Student: The patch I want a nanobody to cover looks chemically mixed. Glutamates E18, E49, E81 and E83 give it negative charge, while Y46, W48 and Y82 offer broad aromatic faces, and H16, N15 and N19 are polar. One binder surface has to satisfy all of that. The target is the divalent-cation tolerance protein CutA, from the Bacteroidota/Chlorobiota group.

Target sequence: MEKNQDLQIVFVTTNHYENASMMARNIISEQLAACCSVVPNVTSFYNWEEKLIENNEYMMIIKTTAEKLNDLENRIQQLHEYEIPEIIAIPASSVSLSYLNWMNRVLPSNDNNL
Starting nanobody: QVQLVESGGGLVQVGGSLRLSCVVSGSLPPHRYVGWYRQAPGKRREMVADITYRGSAEYAGSVKGRFTISRDNAKKTSYLQMNNVKPEDTGVYYCRLGRTLPYWGQGTQVTVSS

Predicted complex (target, then binder):
Amino acid sequence: MEKNQDLQIVFVTTNHYENASMMARNIISEQLAACCSVVPNVTSFYNWEEKLIENNEYMMIIKTTAEKLNDLENRIQQLHEYEIPEIIAIPASSVSLSYLNWMNRVLPSNDNNL
Amino acid sequence: QVQLVESGGGLVQVGGSLRLSCVVSGSLPPHRYVGWYRQAPGKRREMVADITYRGSAEYAGSVKGRFTISRDNAKKTSYLQMNNVKPEDTGVYYCRLGRTLPYWGQGTQVTVSS
């Protein structure tokens, strides 16, 4: 396991598989993320306007780099149907070398970031 | 299960007024866009009006100044106020929730007679 300070795991929830799939296709093809997994059957509980909401959703687990985070968020905001989408990033402390090498190959840095 | 139910359609005289309502049922976070579309016989479905969660509205040129879209976010309801209706306003009116992968209602018939 390699110590890593650049790999980011980003969580995004949405209401439909097709929304998650559409966002995943765009962010991968636009090189904003290396990988996106979609987890079905997520039950979300939260308060909205003083009312407890229970909602069935899909969770996107996005693997990207810190350099891509702002552009990734902006793109998700453009594509997402919710007024206030959940978009939360956490750093990965370590990653396997082979996976890290693959990620760096598919997400080139510096030439695509201003 | 998300459902959109339109109501308020019917027969209206040229120059008259009609108010359409659309109620969204189901457990969903607030969506950024809600709108109304219409389809005349033998024509494609076309946008009539769209409104954001925060109240910013857009209209097709053919209805601007005559129709008003509004939404009540607490009741999950949108409204289309149709004033000074014309024969070309005849068609099936559909409620739409979302933009990229929208939910649609079943439609409500509006018939403008002279």

Tutor: Every change we discuss is to the nanobody, and each trial is compared with the incumbent, the best design so far. Bear in mind that the complexes are computer models and the effects on binding are predictions scored from them; nothing here was measured.

Student: For the first trial, I would be grateful to learn whether the variant with Y53->I, R99->K, L101->F and Y103->E is expected to keep, gain or lose binding to the target.

Tutor: Likely to lose binding, so the starting design remains the incumbent. There, the binder's Y53 hydrogen-bonds to target E49 and packs on E83, while Y103 bonds to N15 and packs on H16. L101 packs on E18, and the backbones of R99 and L101 both bond to E81. With the four changes, the model settles on no reliable placement. One likely factor is that isoleucine's side chain cannot hydrogen-bond as Y53 does, but the trial cannot say which change matters most.

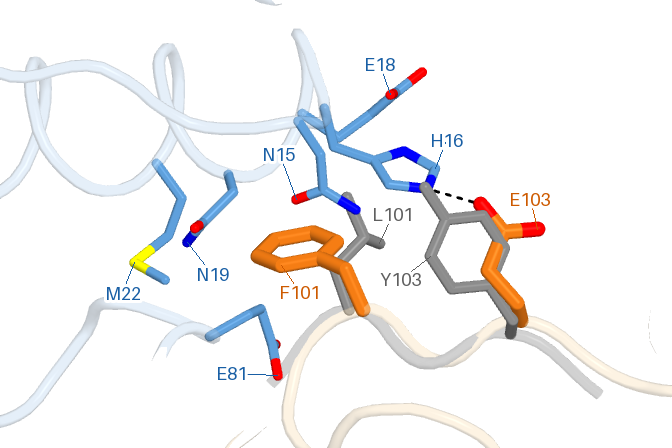
L101->F and Y103->E near target residues H16, E18 and E81, with old side chains gray, new ones orange and the target's residues blue. Here and below, any dashes link polar atoms that lie close in one sampled model; a bond that most other predictions lack is treated as absent in the text.

Student: Suppose S27->T and P29->N were present in the next trial. Would this binder become a poorer binder of the target?

Tutor: Yes, a poorer one, by prediction, and the incumbent stays. The binder's S27 side chain bonds to the backbone of target E54, and P29 packs on Y82. The variant gives no trustworthy pose to compare. Asparagine is more polar than proline, which may suit Y82's ring less well. Threonine keeps serine's hydroxyl, so its part is harder to judge.

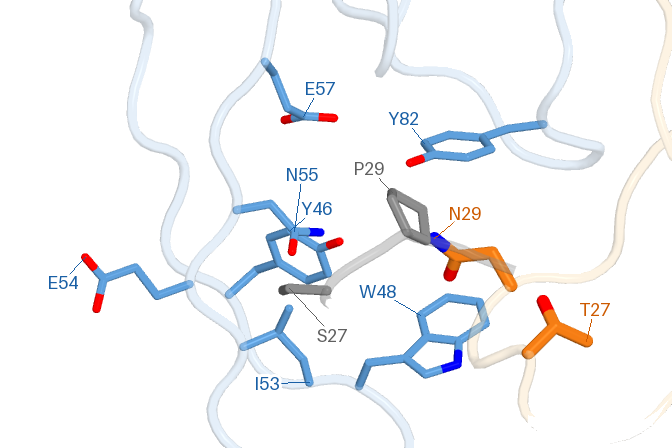
S27->T and P29->N near target residues E54, N55 and Y82.

Student: If it isn't too much trouble, could you let me know whether L28->F, H31->Y, R32->K and T100->N together are likely to hurt the interaction with the target?

Tutor: No, they should actually help, and this trial's variant becomes the incumbent. The binder's residue 28 goes from grazing N15 and N55 to packing on W48 and I53, with a backbone bond to N55. Y31 keeps H31's packing on E81 and Y82 and adds packing and a hydrogen bond at N15. K32 gives up R32's salt bridge with E83, but still bonds to the backbone of Q77 and now to that of H80. N100 keeps the bonds to E81 while losing T100's packing on M22. Elsewhere, the binder's K76 gains a salt bridge with E49. My inference is that the larger aromatic side chains at 28 and 31 outweigh the losses, though the four changes came together.

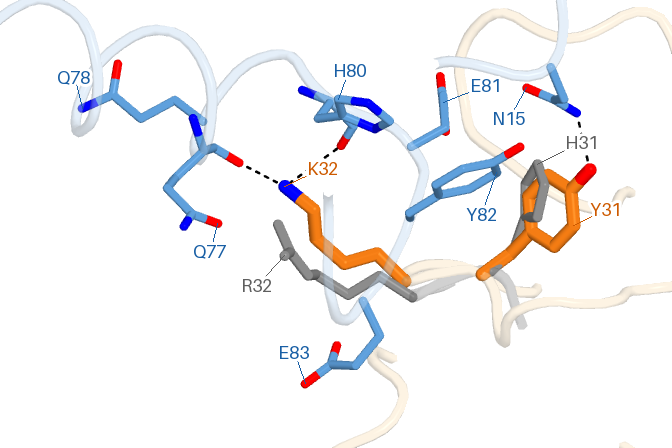
H31->Y and R32->K near target residues N15, Q77, E81, Y82 and E83.

Student: Weaker or stronger: the binder with P30->M and L101->T in the following trial?

Tutor: Stronger, and by a large predicted margin, so both changes are carried forward. The binder's P30 packed on target W48 alone; M30 packs on Y46, W48 and Y82 and keeps the backbone-to-backbone bond with E83. L101 packed on H16 and E81. T101's side chain instead bonds to H16 and N19, its backbone bonds to H16 and E81, and it packs on E18, N19 and M22. Y53 also gains contact with W48, although K76 loses its salt bridge with E49. Plausibly, methionine offers a greasy surface to the aromatics, and threonine's hydroxyl allows side-chain bonds that leucine cannot make. The two effects are not separated.

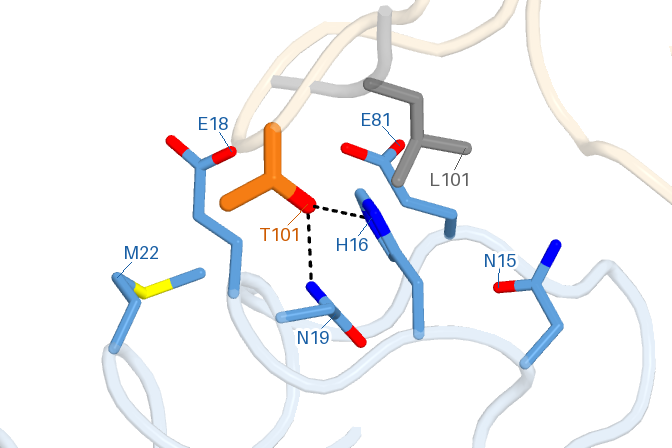
L101->T near target residues H16, E18, N19, M22 and E81.

Student: Now I would be grateful to learn whether the R99->H, T101->H variant is expected to keep, gain or lose binding in its trial.

Tutor: Likely to lose binding, and heavily, so the incumbent stands. The binder's residue 99 still reaches target E81 through its backbone, so nothing visible changes there. H101 packs on H16 and E18 and keeps a backbone bond to E81, but T101's side-chain bonds to H16 and N19 are gone. N100 also loses its bond to the backbone of Q78. The bulkier ring at 101 probably fits less well than threonine.

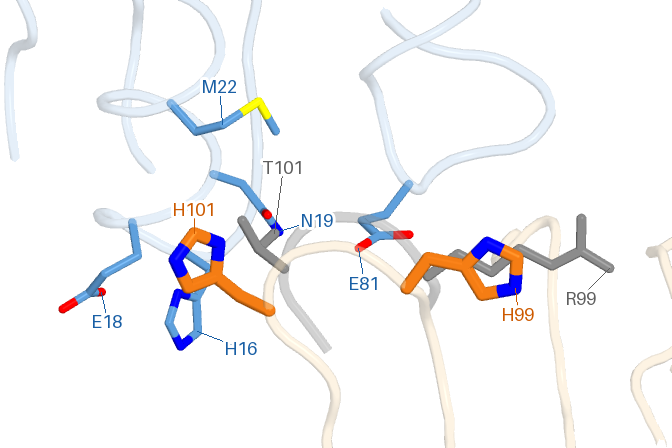
R99->H and T101->H near target residues H16, E18, N19, M22 and E81.

Student: Suppose F28->Y and R54->K were present. Would this trial's binder be a poorer binder of the target?

Tutor: No, about as good as before, by prediction; with no gain, the incumbent is kept. The binder's F28 has no lasting contact in the incumbent, and Y28 only grazes target Y46 and N55. R54's salt bridge with E83 fades to a passing touch from K54, and M30 loses its packing on Y46 and Y82. Those losses would suggest a weaker binder, so the contacts don't explain the tie. Both changes do preserve character: one aromatic for another, one positive charge for another.

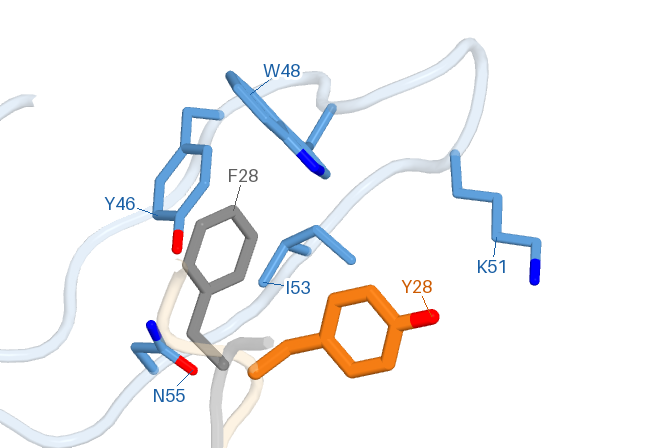
F28->Y near target residues Y46, W48 and N55.

Student: If it isn't too much trouble, is the trial with F28->L, M30->V, Y31->D and R99->N likely to hurt the interaction?

Tutor: Yes, it likely hurts it badly, and the incumbent is unchanged. At stake are the binder's M30 on target Y46, W48 and Y82, and Y31, which bonds to N15 and packs on N15, E81 and Y82. The variant finds no dependable pose. Aspartate at 31 would put a negative charge near E81, a likely source of repulsion, but four changes share the blame.

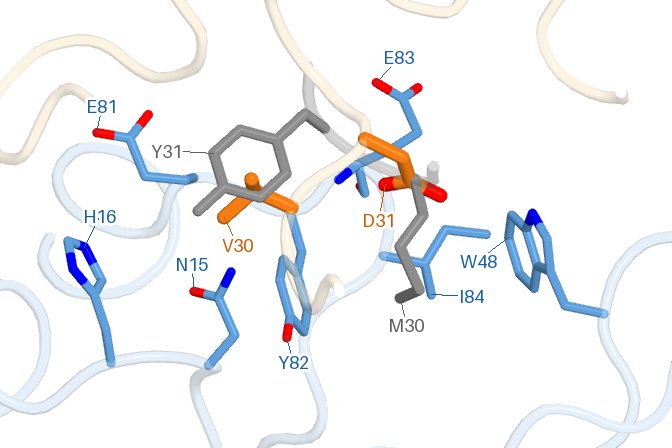
M30->V and Y31->D, laid onto the earlier design's pose, near target residues N15, W48, E81 and Y82.

Student: Weaker or stronger: the binder with K32->N and G98->R in the next trial?

Tutor: Weaker, by a wide predicted margin, so nothing is carried forward. The binder's K32 bonds to the backbone of target Q77 and H80 and packs on E81, Y82 and E83; G98 merely grazes E81. The modelled variant has no convincing pose. Asparagine is shorter and lacks lysine's positive charge, which probably matters beside two glutamates. What arginine does at 98 remains unclear.

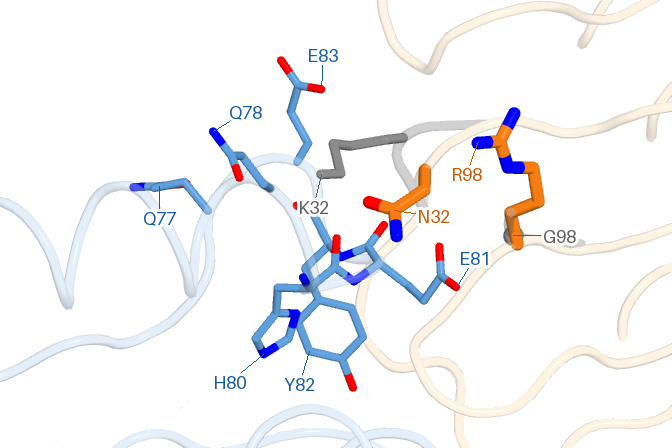
K32->N and G98->R, laid onto the earlier design's pose, near target residues Q77, H80, E81 and E83.

Student: Would the Y31->H, K32->R variant be expected to keep, gain or lose binding in its trial?

Tutor: Likely to lose binding, though less drastically than the previous variant; the incumbent remains. H31 still packs on target E81 and Y82 but loses Y31's bond and packing at N15. R32 gains a salt bridge with E83 and a bond to the backbone of Y82. So an extra salt bridge does not rescue this pair, perhaps because the smaller histidine covers less of the target.

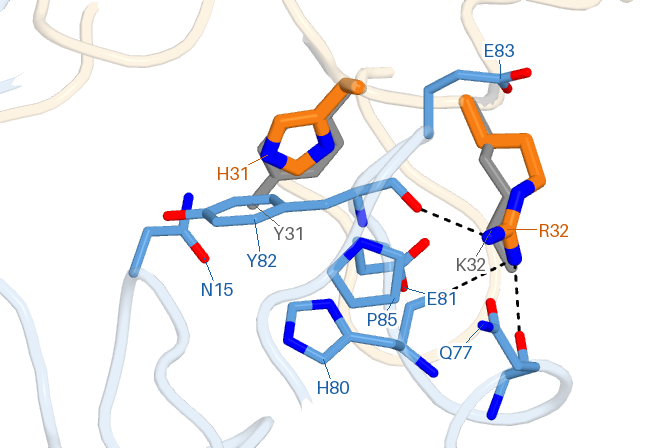
Y31->H and K32->R near target residues N15, Q77, E81, Y82 and E83.

Student: Suppose G98->K and Y103->N were present. Would that trial give a poorer binder?

Tutor: Yes, a much poorer one, according to the prediction, and the incumbent holds. The binder's Y103 bonds to target H16 and packs on it, while G98 only brushes E81. No believable pose emerges for the variant. Asparagine has no aromatic ring to lay against H16, a likely part of the loss, though lysine at 98 may contribute too.

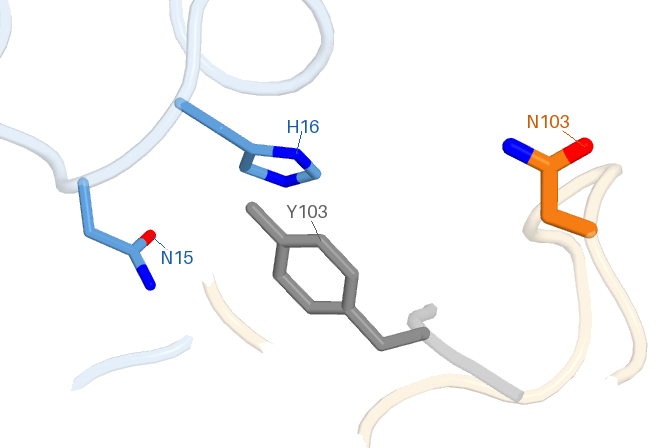
Y103->N, laid onto the earlier design's pose, near target residues N15 and H16.

Student: Could you let me know whether K32->R with T101->Q is likely to hurt the interaction in the next trial?

Tutor: Yes, it likely hurts it severely, so the incumbent stays put. R32 again gains a salt bridge with target E83. Q101 packs on E18 and N19 and keeps the backbone bond to E81, but loses T101's side-chain bonds to H16 and N19 and its packing on M22. Glutamine is polar too, so polarity alone seems not to be enough at 101; its greater length may be a poor fit.

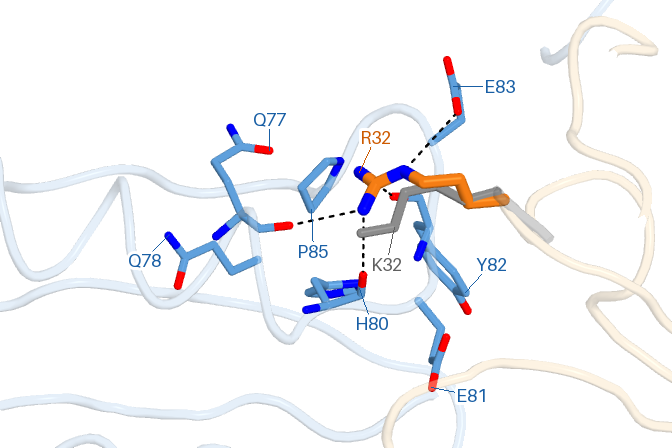
K32->R near target residues Q77, H80, E81, Y82 and E83.

Student: Weaker or stronger: the trial binder with S27->R, Y31->R, N100->L and Y103->L?

Tutor: Weaker, and greatly so by prediction; the incumbent is retained. The binder's N100 side chain bonds to the backbone of target Q78 and L79, and its own backbone bonds to E81. Y31 and Y103 make the contacts at N15 and H16 we have already met. The variant's pose is too uncertain to read. Leucine at 100 cannot make asparagine's side-chain bonds, which likely costs something, but the four changes cannot be ranked.

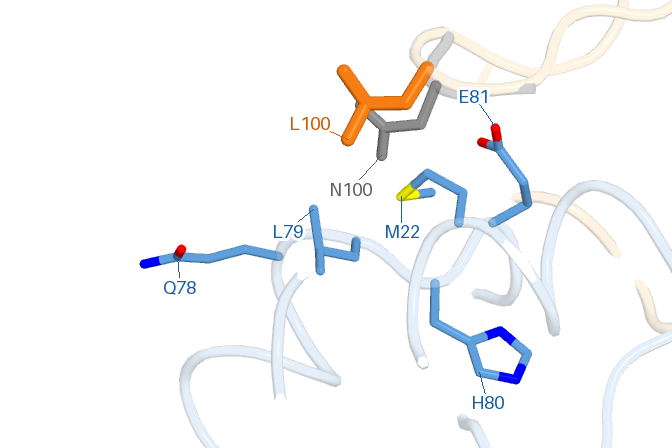
N100->L, laid onto the earlier design's pose, near target residues Q78, L79 and E81.

Student: Is the S27->G, Y103->D variant expected to keep, gain or lose binding in this trial?

Tutor: Likely to lose binding by a large margin, leaving the incumbent in place. Oddly, D103 still bonds to target H16 and packs on it, and residue 27 makes only grazing contact before and after. The visible damage is next door: N100 loses its bonds to the backbone of Q78 and L79. The contacts at the changed positions don't account for so large a drop.

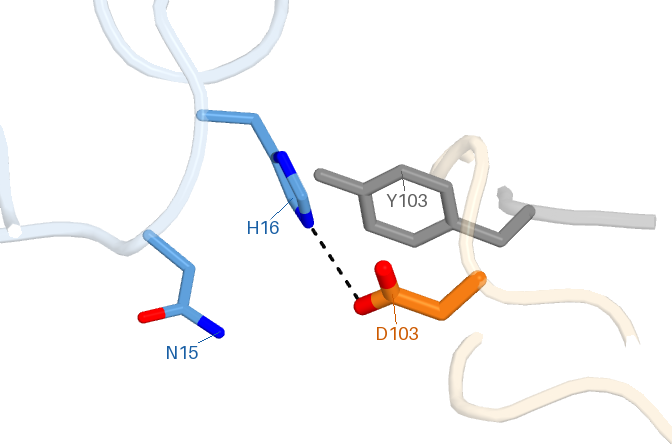
Y103->D near target residues N15 and H16.

Student: Suppose S27->L, F28->W, T101->V and Y103->P were present in the next trial. A poorer binder?

Tutor: Yes, a far poorer one, the prediction says, and the incumbent survives. No pose is clear enough to read new contacts from. Valine is close to threonine in size but has no hydroxyl, so it cannot make T101's side-chain bonds to target H16 and N19. That is probably one cost among several.

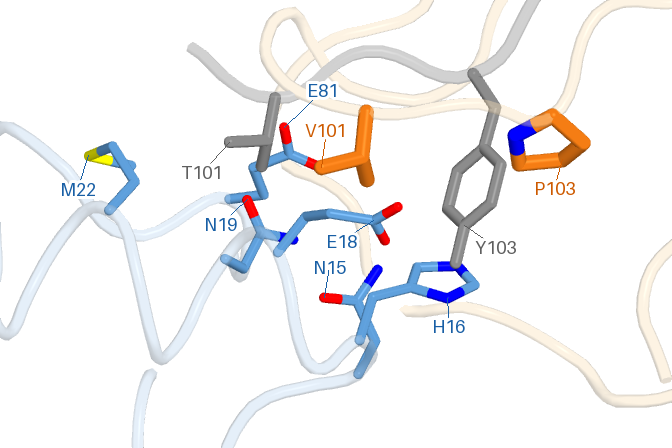
T101->V and Y103->P near target residues H16, E18, N19 and M22.

Student: Are R99->T and Y103->F likely to hurt the interaction in their trial?

Tutor: No, they should actually help, and the pair joins the incumbent. T99 keeps the backbone bond to target E81 that R99 made. F103 still packs on H16 but gives up Y103's hydrogen bond. The listed contacts show no gain, so they don't explain the improvement. They suggest only that the ring matters more at 103 than the hydroxyl.

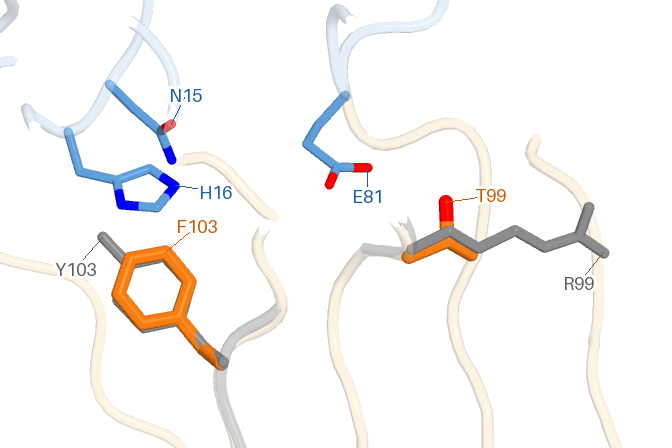
R99->T and Y103->F near target residues N15, H16 and E81.

Student: Weaker or stronger: the trial binder with P29->G, Y31->F, N100->R and F103->G?

Tutor: Weaker, by a large predicted margin, so the incumbent is not replaced. The binder's P29 packs on target W48 and F103 on H16; glycine has no side chain to do either job. F31 also lacks the hydroxyl behind Y31's bond to N15. The variant has no secure pose, and the four effects stay tangled.

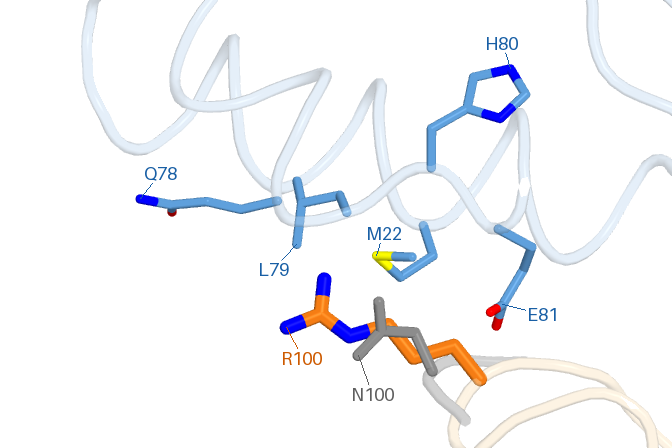
N100->R, laid onto the earlier design's pose, near target residues Q78, L79 and E81.

Student: So which design is the overall best?

Tutor: The one carrying L28->F, P30->M, H31->Y, R32->K, R99->T, T100->N, L101->T and Y103->F. It is predicted to bind far better than the start, though confidence in its modelled interface is only moderate.

Final nanobody: QVQLVESGGGLVQVGGSLRLSCVVSGSFPMYKYVGWYRQAPGKRREMVADITYRGSAEYAGSVKGRFTISRDNAKKTSYLQMNNVKPEDTGVYYCRLGTNTPFWGQGTQVTVSS

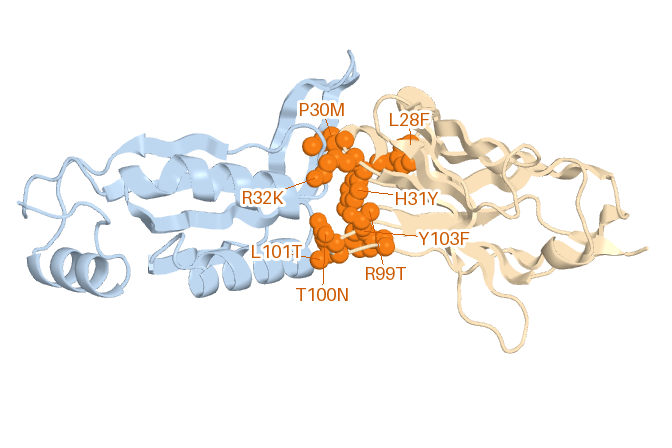
The whole final complex, target pale blue and binder pale orange, with side chains that differ from the start as orange spheres.

Student: What, then, does this target want from a binder?

Tutor: The predictions favor a small, hydroxyl-bearing threonine at 101, reaching target H16 and N19; phenylalanine, histidine, glutamine and valine all sit in losing sets. At 103 they favor an aromatic ring against H16, and at 100 an asparagine that bonds to the backbone of Q78 and L79. Methionine at 30 suits the aromatic patch of Y46, W48 and Y82. Tyrosine at 31 serves N15, E81 and Y82, and lysine at 32 sits well beside E81 and E83. Arginine at 32 worked in the start, but both later returns to it came in losing pairs.

Some positions ask less. Either F or Y seems acceptable at 28, and either R or K at 54. At 99 the backbone makes the contact, yet lysine, histidine and asparagine all appear in losing sets, so the choice of side chain may still matter. Keeping S27, P29, Y53 and G98 is the cautious course.

The predictions advise against acidic residues at 31 and 103, near a target already rich in glutamate, and against trading away the ring at 103. Hold all of this loosely: changes always came in groups, so no single one has been proven responsible.